Nanobody changes against a DUF3194 protein

The target is a DUF3194 domain-containing protein from the Asgard group.

Target sequence: MNTMARVTEIGLPQLTEEDIERLTEQCEEEITRFIFQMVPQKSIAELNVVCTLDLSDVLTLDVDLDITQKYDTGHSLDEILEQAAAHGQDWLERRLMEMKNK

Starting nanobody, numbered sequentially like the target: QVQLQESGGGLVQAGGSLRLSCAASGTFLFVLLTGWYRQAPGKERELVAGIDRDGGLKYADSVKGRFTISRDNAKNTVYLQMNSLKPEDTAVYYCAVELLSADGDGGTKDYWGQGTQVTVSS

Backbone model:
């Protein structure tokens, strides 16, 4: 039996504009940290991580990622960026559930 | 801000195949069910196929064995592969997402695409 399915019975936490701004910055930091674990940081010429968290009657997340390397390290950057965006989404959902349970 | 866009519909002869795609322009959080519904003229909208949050697959009896739902999470896209099409499959097909509401009421919301027509001729 999956007791974690009960999260839907609690609903989402109430979020202020300040919460949205803070969570957005934290999500960008989490994604950046994930990328640095996967790509040699010295090889990175430019890294842009932009999250947009939109609160309406639902929550949505837009993750815009761009990376440029100084030299080829043999990494599949497209796959790493896809994993990084997924990591950010998962982190944010878990973080929001932690806020509700406090 | 996030929109669902269906594509891949059209006219096909009975016995043929179509593949529908539903691309989301961004990521909904807290999705409970993603799926395909259809509505034929004069009939109520019915679930055709769905993927729940645990990855469980659901199919209407009338399409089981012929239709396959799948998802590419990296592309925010859900597919419906429709094989062995029959005239009774003729309908407008809608992509839909059920997710937790952010309105503070603890409920859920349904988001719908605009629909894509599938017409199966004999």
């Amino acid at each position: 039996m999956n007791t974690m399915a009960r999260v839907t019975e609690i609903g989402l936490p109430q979020l202020t504009e300040e919460d949205i701004e803070r969570l957005t910055e934290q999500c960008e930091e989490e994604i950046t940290r994930f990328i640095f674990q996967m790509v040699p940081q010295k090889s990175i010429a430019e890294l842009n991580v932009v999250c947009t968290l939109d609160l309406s009657d639902v929550l949505t997340l837009d993750v815009d990622l761009d990376i440029t390397q100084k030299y080829d390290t043999g990494h599949s950057l497209d796959e790493i960026l896809e994993q990084a965006a997924a990591h950010g989404q998962d982190w944010l959902e878990r973080r929001l559930m932690e806020m509700k349970n406090k | 801000q996030v929109q669902l866009q269906e594509s891949g519909g059209g006219l096909v002869q009975a016995g043929g195949s179509l593949r529908l795609s539903c691309a989301a322009s961004g990521t909904f959080l807290f999705v409970l069910l993603t799926g395909w519904y259809r509505q034929a003229p004069g009939k109520e909208r019915e679930l055709v196929a769905g993927i729940d949050r645990d990855g469980g697959l659901k199919y209407a009896d009338s399409v089981k064995g012929r239709f396959t739902i799948s998802r590419d999470n990296a592309k925010n896209t859900v597919y419906l592969q429709m094989n062995s099409l029959k005239p009774e499959d003729t309908a407008v097909y809608y992509c839909a997402v059920e997710l937790l509401s952010a309105d503070g009421d603890g409920g859920t919301k349904d988001y719908w695409g605009q629909g894509t027509q599938v017409t199966v001729s004999s």

All structures and binding effects are computed, not measured.

1. G26Y/T27D is worth a look, because it severely impairs predicted binding. In the starting CDR1, G26 has no stable contact and T27 makes a backbone hydrogen bond with target L61. The variant cannot be placed reliably. Aspartate may be unwelcome near target D62, or the loop may need glycine's flexibility. The starting design remains the baseline.

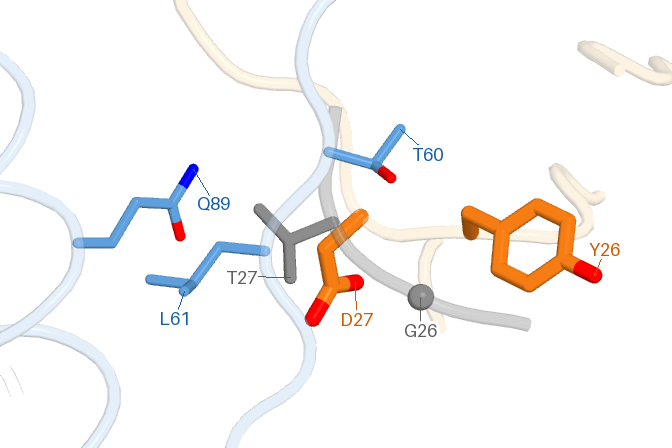
G26Y/T27D near target T60, L61 and Q89, with old side chains gray, new ones orange and target residues blue. Here and below, any dashes link polar atoms that lie close in one sampled model; the text goes by what most predictions agree on, which may be fewer bonds.

2. The predicted effect of S101R is an increase in binding. Serine and arginine at this CDR3 position both merely graze target L12 and D57. Elsewhere, binder F30 gains target M4, binder L29 loses target T60, and binder D103 nears the like-charged target D57. These contacts offer no clear explanation, though positive charge may suit this acidic target. S101R enters the baseline.

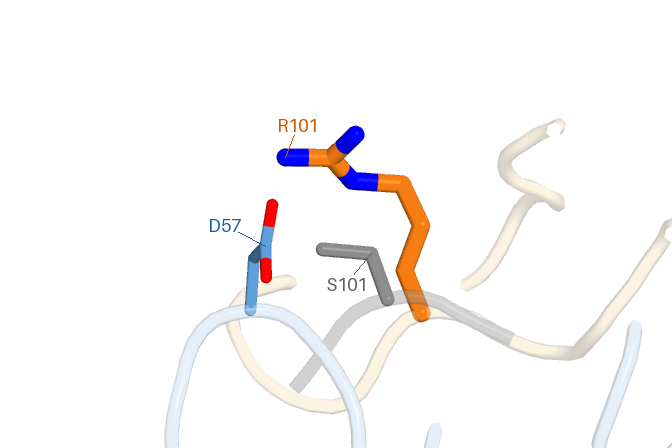
S101R beside target D57.

3. Basically, A102L/D105G pushes predicted binding far downward. In CDR3, A102 bonds backbone to backbone with target D57 and rests against target V58, while D105 is peripheral. The pose shifts: binder L102 meets target I10, G11 and K100 instead, and binder F30 loses target M4 and L12. Leucine may be too bulky for the alanine site, though the added glycine could also unsettle the loop.

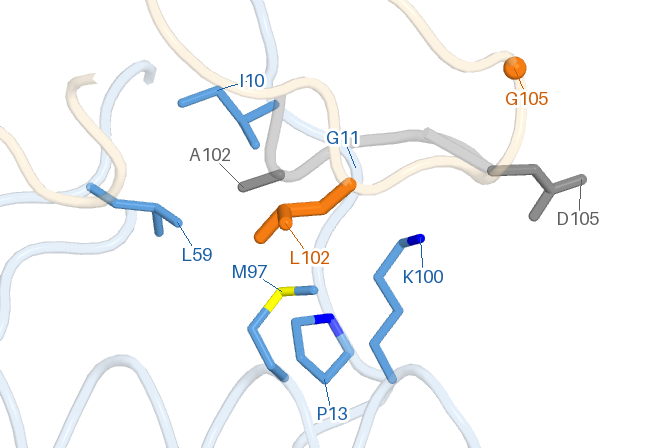
A102L/D105G near target I10, G11 and K100, with the old binder laid onto the new pose.

4. Against the baseline, G106R is predicted to underperform. The CDR3 glycine only skims target T8, I10 and G11, whereas arginine packs against I10. The added contact brings no net benefit, perhaps because the loop prefers a backbone shape that glycine adopts easily.

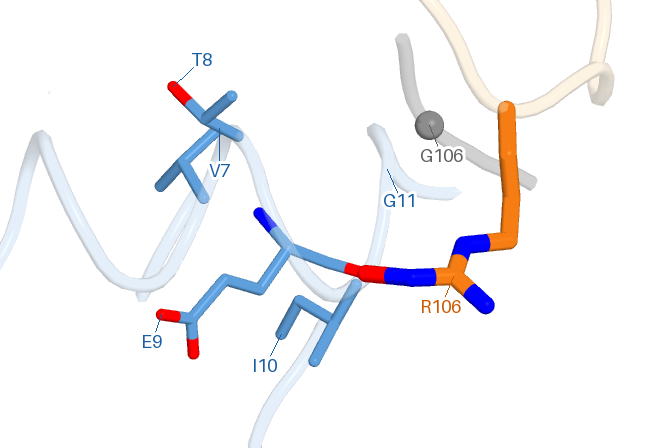
G106R alongside target T8, I10 and G11.

5. Carrying L100R, the binder is expected to bind much more weakly than the baseline. This CDR3 leucine sits among target M4, V7, T8 and L12. Arginine keeps L12, reaches target I10 and M97 and hydrogen-bonds to the I10 backbone, but gives up the other three. A charged side chain probably fits this largely nonpolar patch poorly.

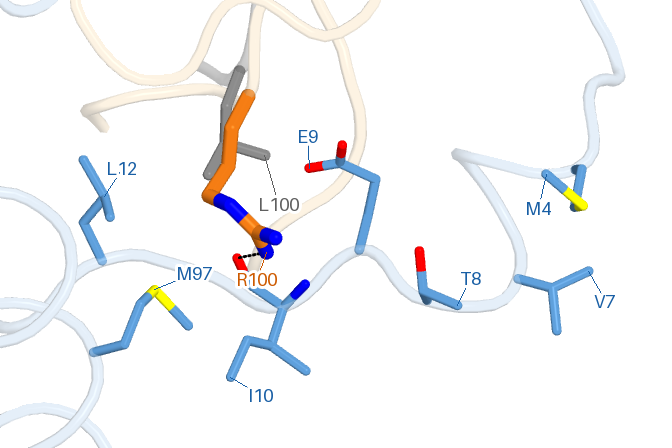
L100R among target M4, V7, T8, I10, L12 and M97.

6. In modelled binding, L99Q/L100G makes the binder far inferior to the baseline. Binder L99 covers target V58, and its neighbor L100 fills the patch around target V7 and L12. With one made polar and the other stripped of its side chain, no dependable complex emerges. Lost hydrophobic packing is the likely cause.

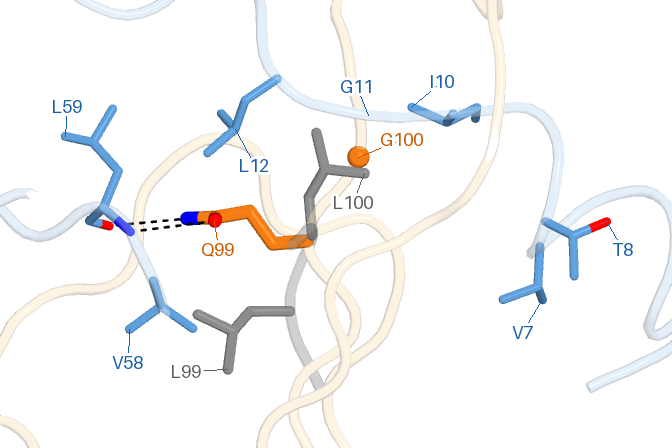
L99Q/L100G near target V7, T8, L12 and V58.

7. T27N/G106Y merits a note, because it impairs predicted binding. Binder N27 keeps the backbone pairing with target L61 and adds another hydrogen bond to that backbone. Binder Y106 only brushes target E9, I10 and G11. The contacts do not account for the decline, although losing G106 may be costly, as in step 4.

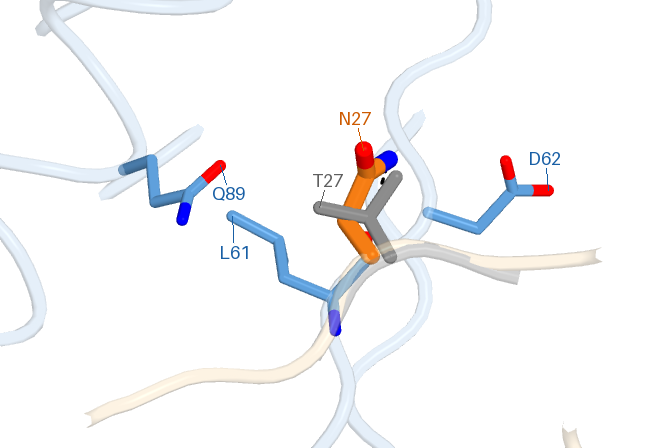
T27N beside target L61, D62 and Q89.

8. The computed effect of L99K/L100S is a large decrease in binding. The leucines that cover target V58 and the patch around target L12 become charged and polar, and the binder's placement turns uncertain. As in step 6, this suggests that CDR3 needs nonpolar surface here, without separating the two positions.

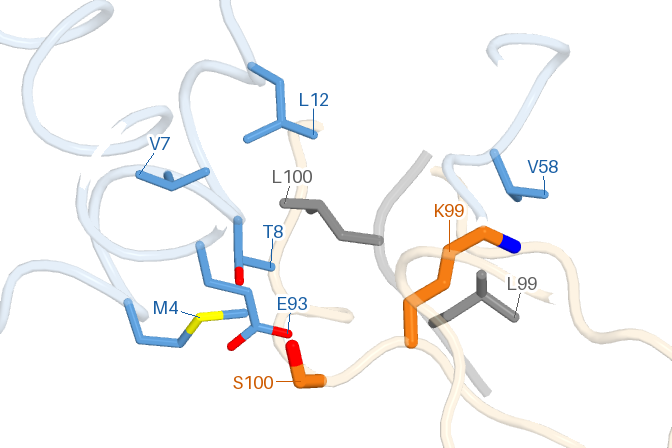
L99K/L100S laid onto the earlier design's pose, near target M4, V7, T8, L12 and V58.

9. In short, T27E/L32Q drives predicted binding sharply downward. In the baseline CDR1, T27 pairs with the backbone of target L61, and L32 lightly touches target M4. The variant has no trustworthy pose. Like step 1, it hints that acid at position 27 is unfavorable, but both steps include a second change.

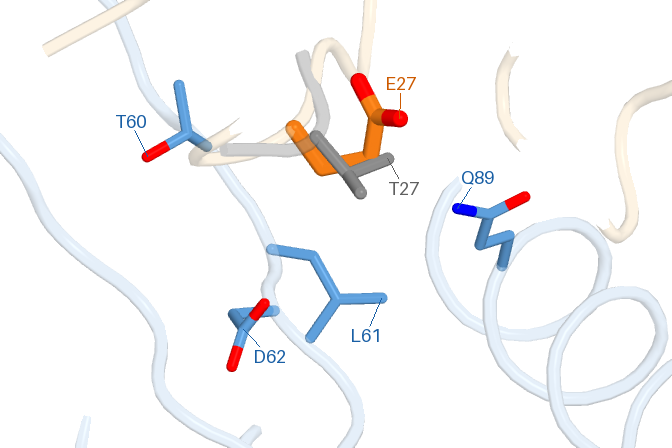
T27E near target T60, L61, D62 and Q89.

10. Set against the baseline, F28T/L100N is predicted to underperform by a wide margin. Binder F28 lies across target V58 and T60, while binder L100 occupies the patch around target L12. The smaller polar replacements yield no reliable complex, plausibly because CDR1 and CDR3 lose packing together.

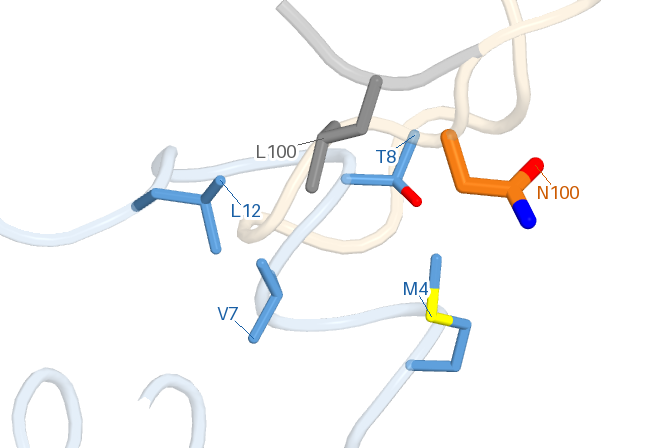
L100N laid onto the earlier design's pose, with target M4, V7, T8 and L12.

11. With F30W/D103F, the binder is greatly impaired in modelled binding. F30 of CDR1 nestles among target M4, L12, L59, E93, L96 and M97, and D103 of CDR3 lies against target D57. Despite removing that pairing of like charges, the variant cannot be positioned with confidence. Tryptophan may overfill the F30 pocket, though it is not tested alone.

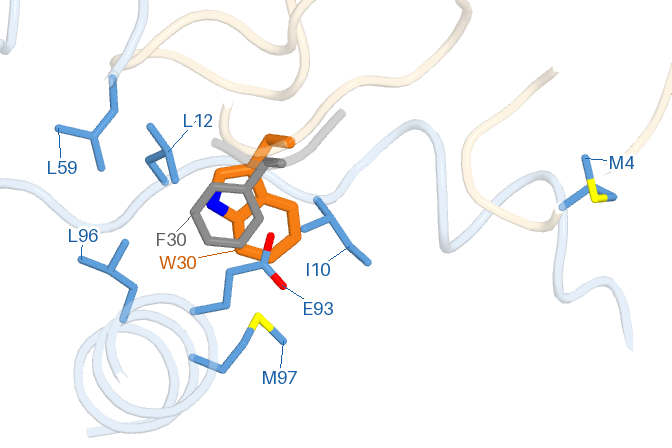
F30W among target M4, L12, L59, E93, L96 and M97.

12. In terms of predicted binding, R53N makes the binder inferior to the baseline. The CDR2 arginine touches target M4 and forms a salt bridge with target E93. The shorter, neutral asparagine keeps only the M4 contact, so the missing charge pair is the probable cost.

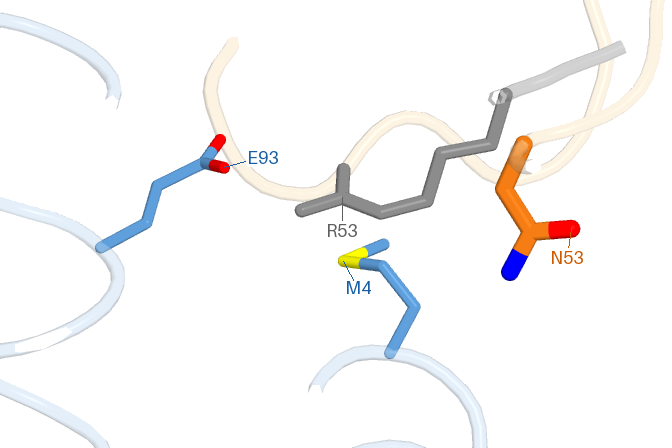
R53N beside target M4 and E93.

13. L29Q deserves attention, because it strongly impairs predicted binding. This CDR1 leucine pairs its backbone with target L59 and packs between the target's strand (L59, L61) and helix (Q89, L92, E93). Glutamine leaves no credible pose. It could in principle make the same backbone bond, so the likely problem is burying a polar amide.

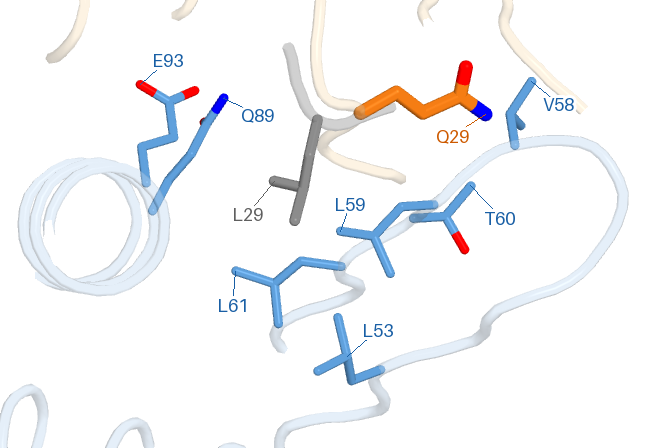
L29Q near target L59, L61, Q89 and E93.

14. The predicted effect of F30I is a steep decrease in binding. Phenylalanine fills the pocket lined by target L12, L96 and M97, whereas isoleucine gives no reliable placement. Hydrophobicity alone seems insufficient. Taken with step 11, this suggests a pocket matched to the size and flat shape of a phenyl ring.

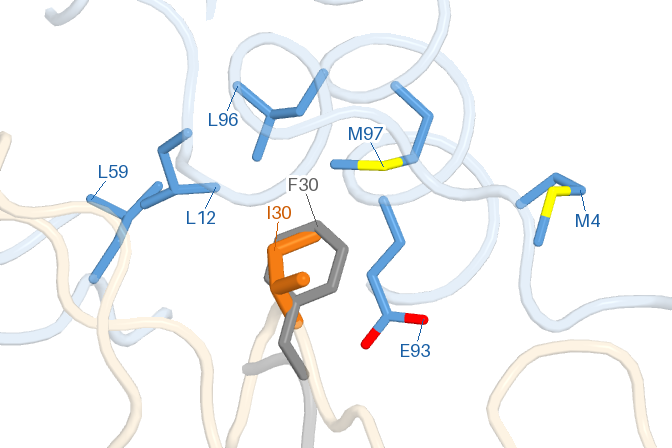
F30I among target M4, L12, L59, E93, L96 and M97.

15. Basically, L99V/Y111V pushes predicted binding upward. In CDR3, V99 keeps leucine's contact with target V58, while V111 gives up tyrosine's hydrogen bond to target D57 and its packing against V58. Binder L32 now rests on target M4. The contacts do not readily explain the gain, and neither change is isolated. Both join the baseline.

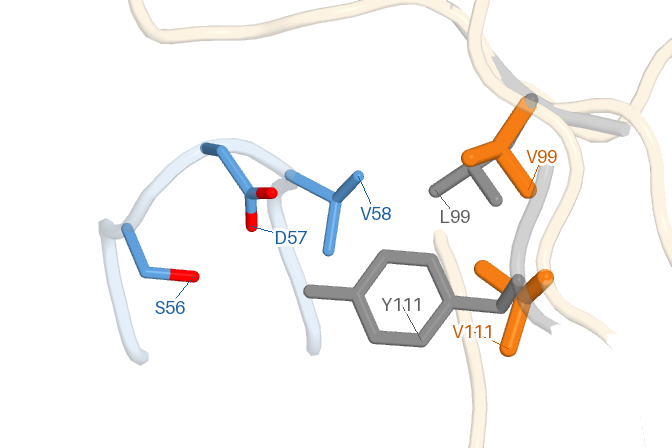
L99V/Y111V near target S56, D57 and V58.

16. Compared with the baseline, T27Y/L33F is predicted to perform better. Binder Y27 retains threonine's backbone bond with target L61, adds packing against target V63, A85, A86 and Q89, and hydrogen-bonds to the A86 backbone. Binder position 33 has no lasting contact before or after. Nearby CDR1 residues gain contacts with target V7, T8 and Q89 and lose others with V58 and L61. The tyrosine's reach to the helix is a plausible cause, but F33 may help by shaping the loop. Both changes are kept.

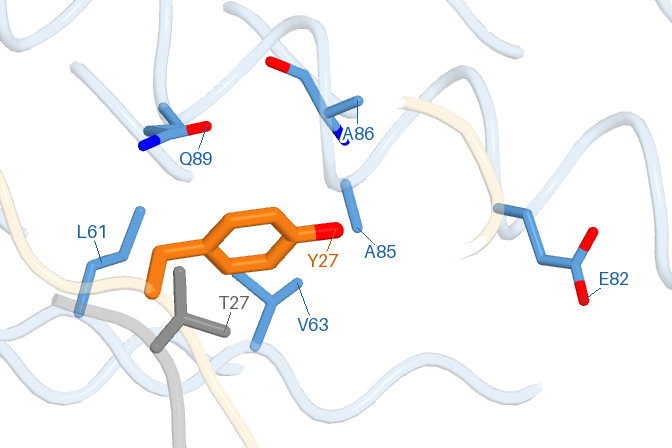
T27Y with target L61, V63, A85, A86 and Q89.

17. Carrying R53W/K109N, the binder is predicted to bind far more weakly than the baseline. Binder W53 touches target N2 and M4 but lacks arginine's salt bridge to target E93. Binder N109, in CDR3, keeps target V58 but loses lysine's salt bridge to target D57. Binder Y27 also loses its hydrogen bond to target A86. Removing two charge pairs probably outweighs the new packing.

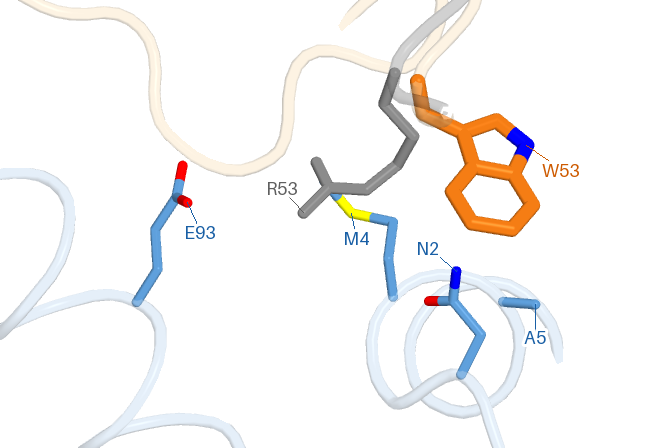
R53W near target N2, M4, A5 and E93.

The best design carries T27Y/L33F/L99V/S101R/Y111V. It is predicted to bind far better than the start, with a confidently modelled interface.

Final sequence: QVQLQESGGGLVQAGGSLRLSCAASGYFLFVLFTGWYRQAPGKERELVAGIDRDGGLKYADSVKGRFTISRDNAKNTVYLQMNSLKPEDTAVYYCAVEVLRADGDGGTKDVWGQGTQVTVSS

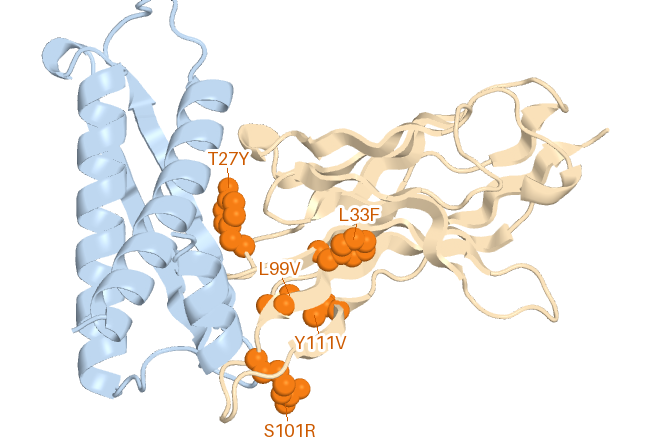
The whole final complex, with the target pale blue, the binder pale orange and side chains that differ from the start as orange spheres.

The predictions favor a binder whose positions 27, 29 and 102 pair backbone to backbone with target L61, L59 and D57, surrounded by well-fitted nonpolar side chains. Single changes support binder L29 between strand and helix, F30 in the pocket by target L96 and M97, and L100 against target V7, T8 and L12. Paired changes suggest, less firmly, tyrosine at binder position 27, phenylalanine at 28, an aliphatic residue at 99 and a small one at 102.

Around this core, they favor positive charges facing target acids: binder R53 with target E93 and, less certainly, binder K109 with target D57. Framework K75 also pairs with target E82, though its contribution is untested. They disfavor polar residues in the core, reshaping F30, replacing G106 and possibly acids at binder position 27. Extra contacts alone do not ensure better predicted binding.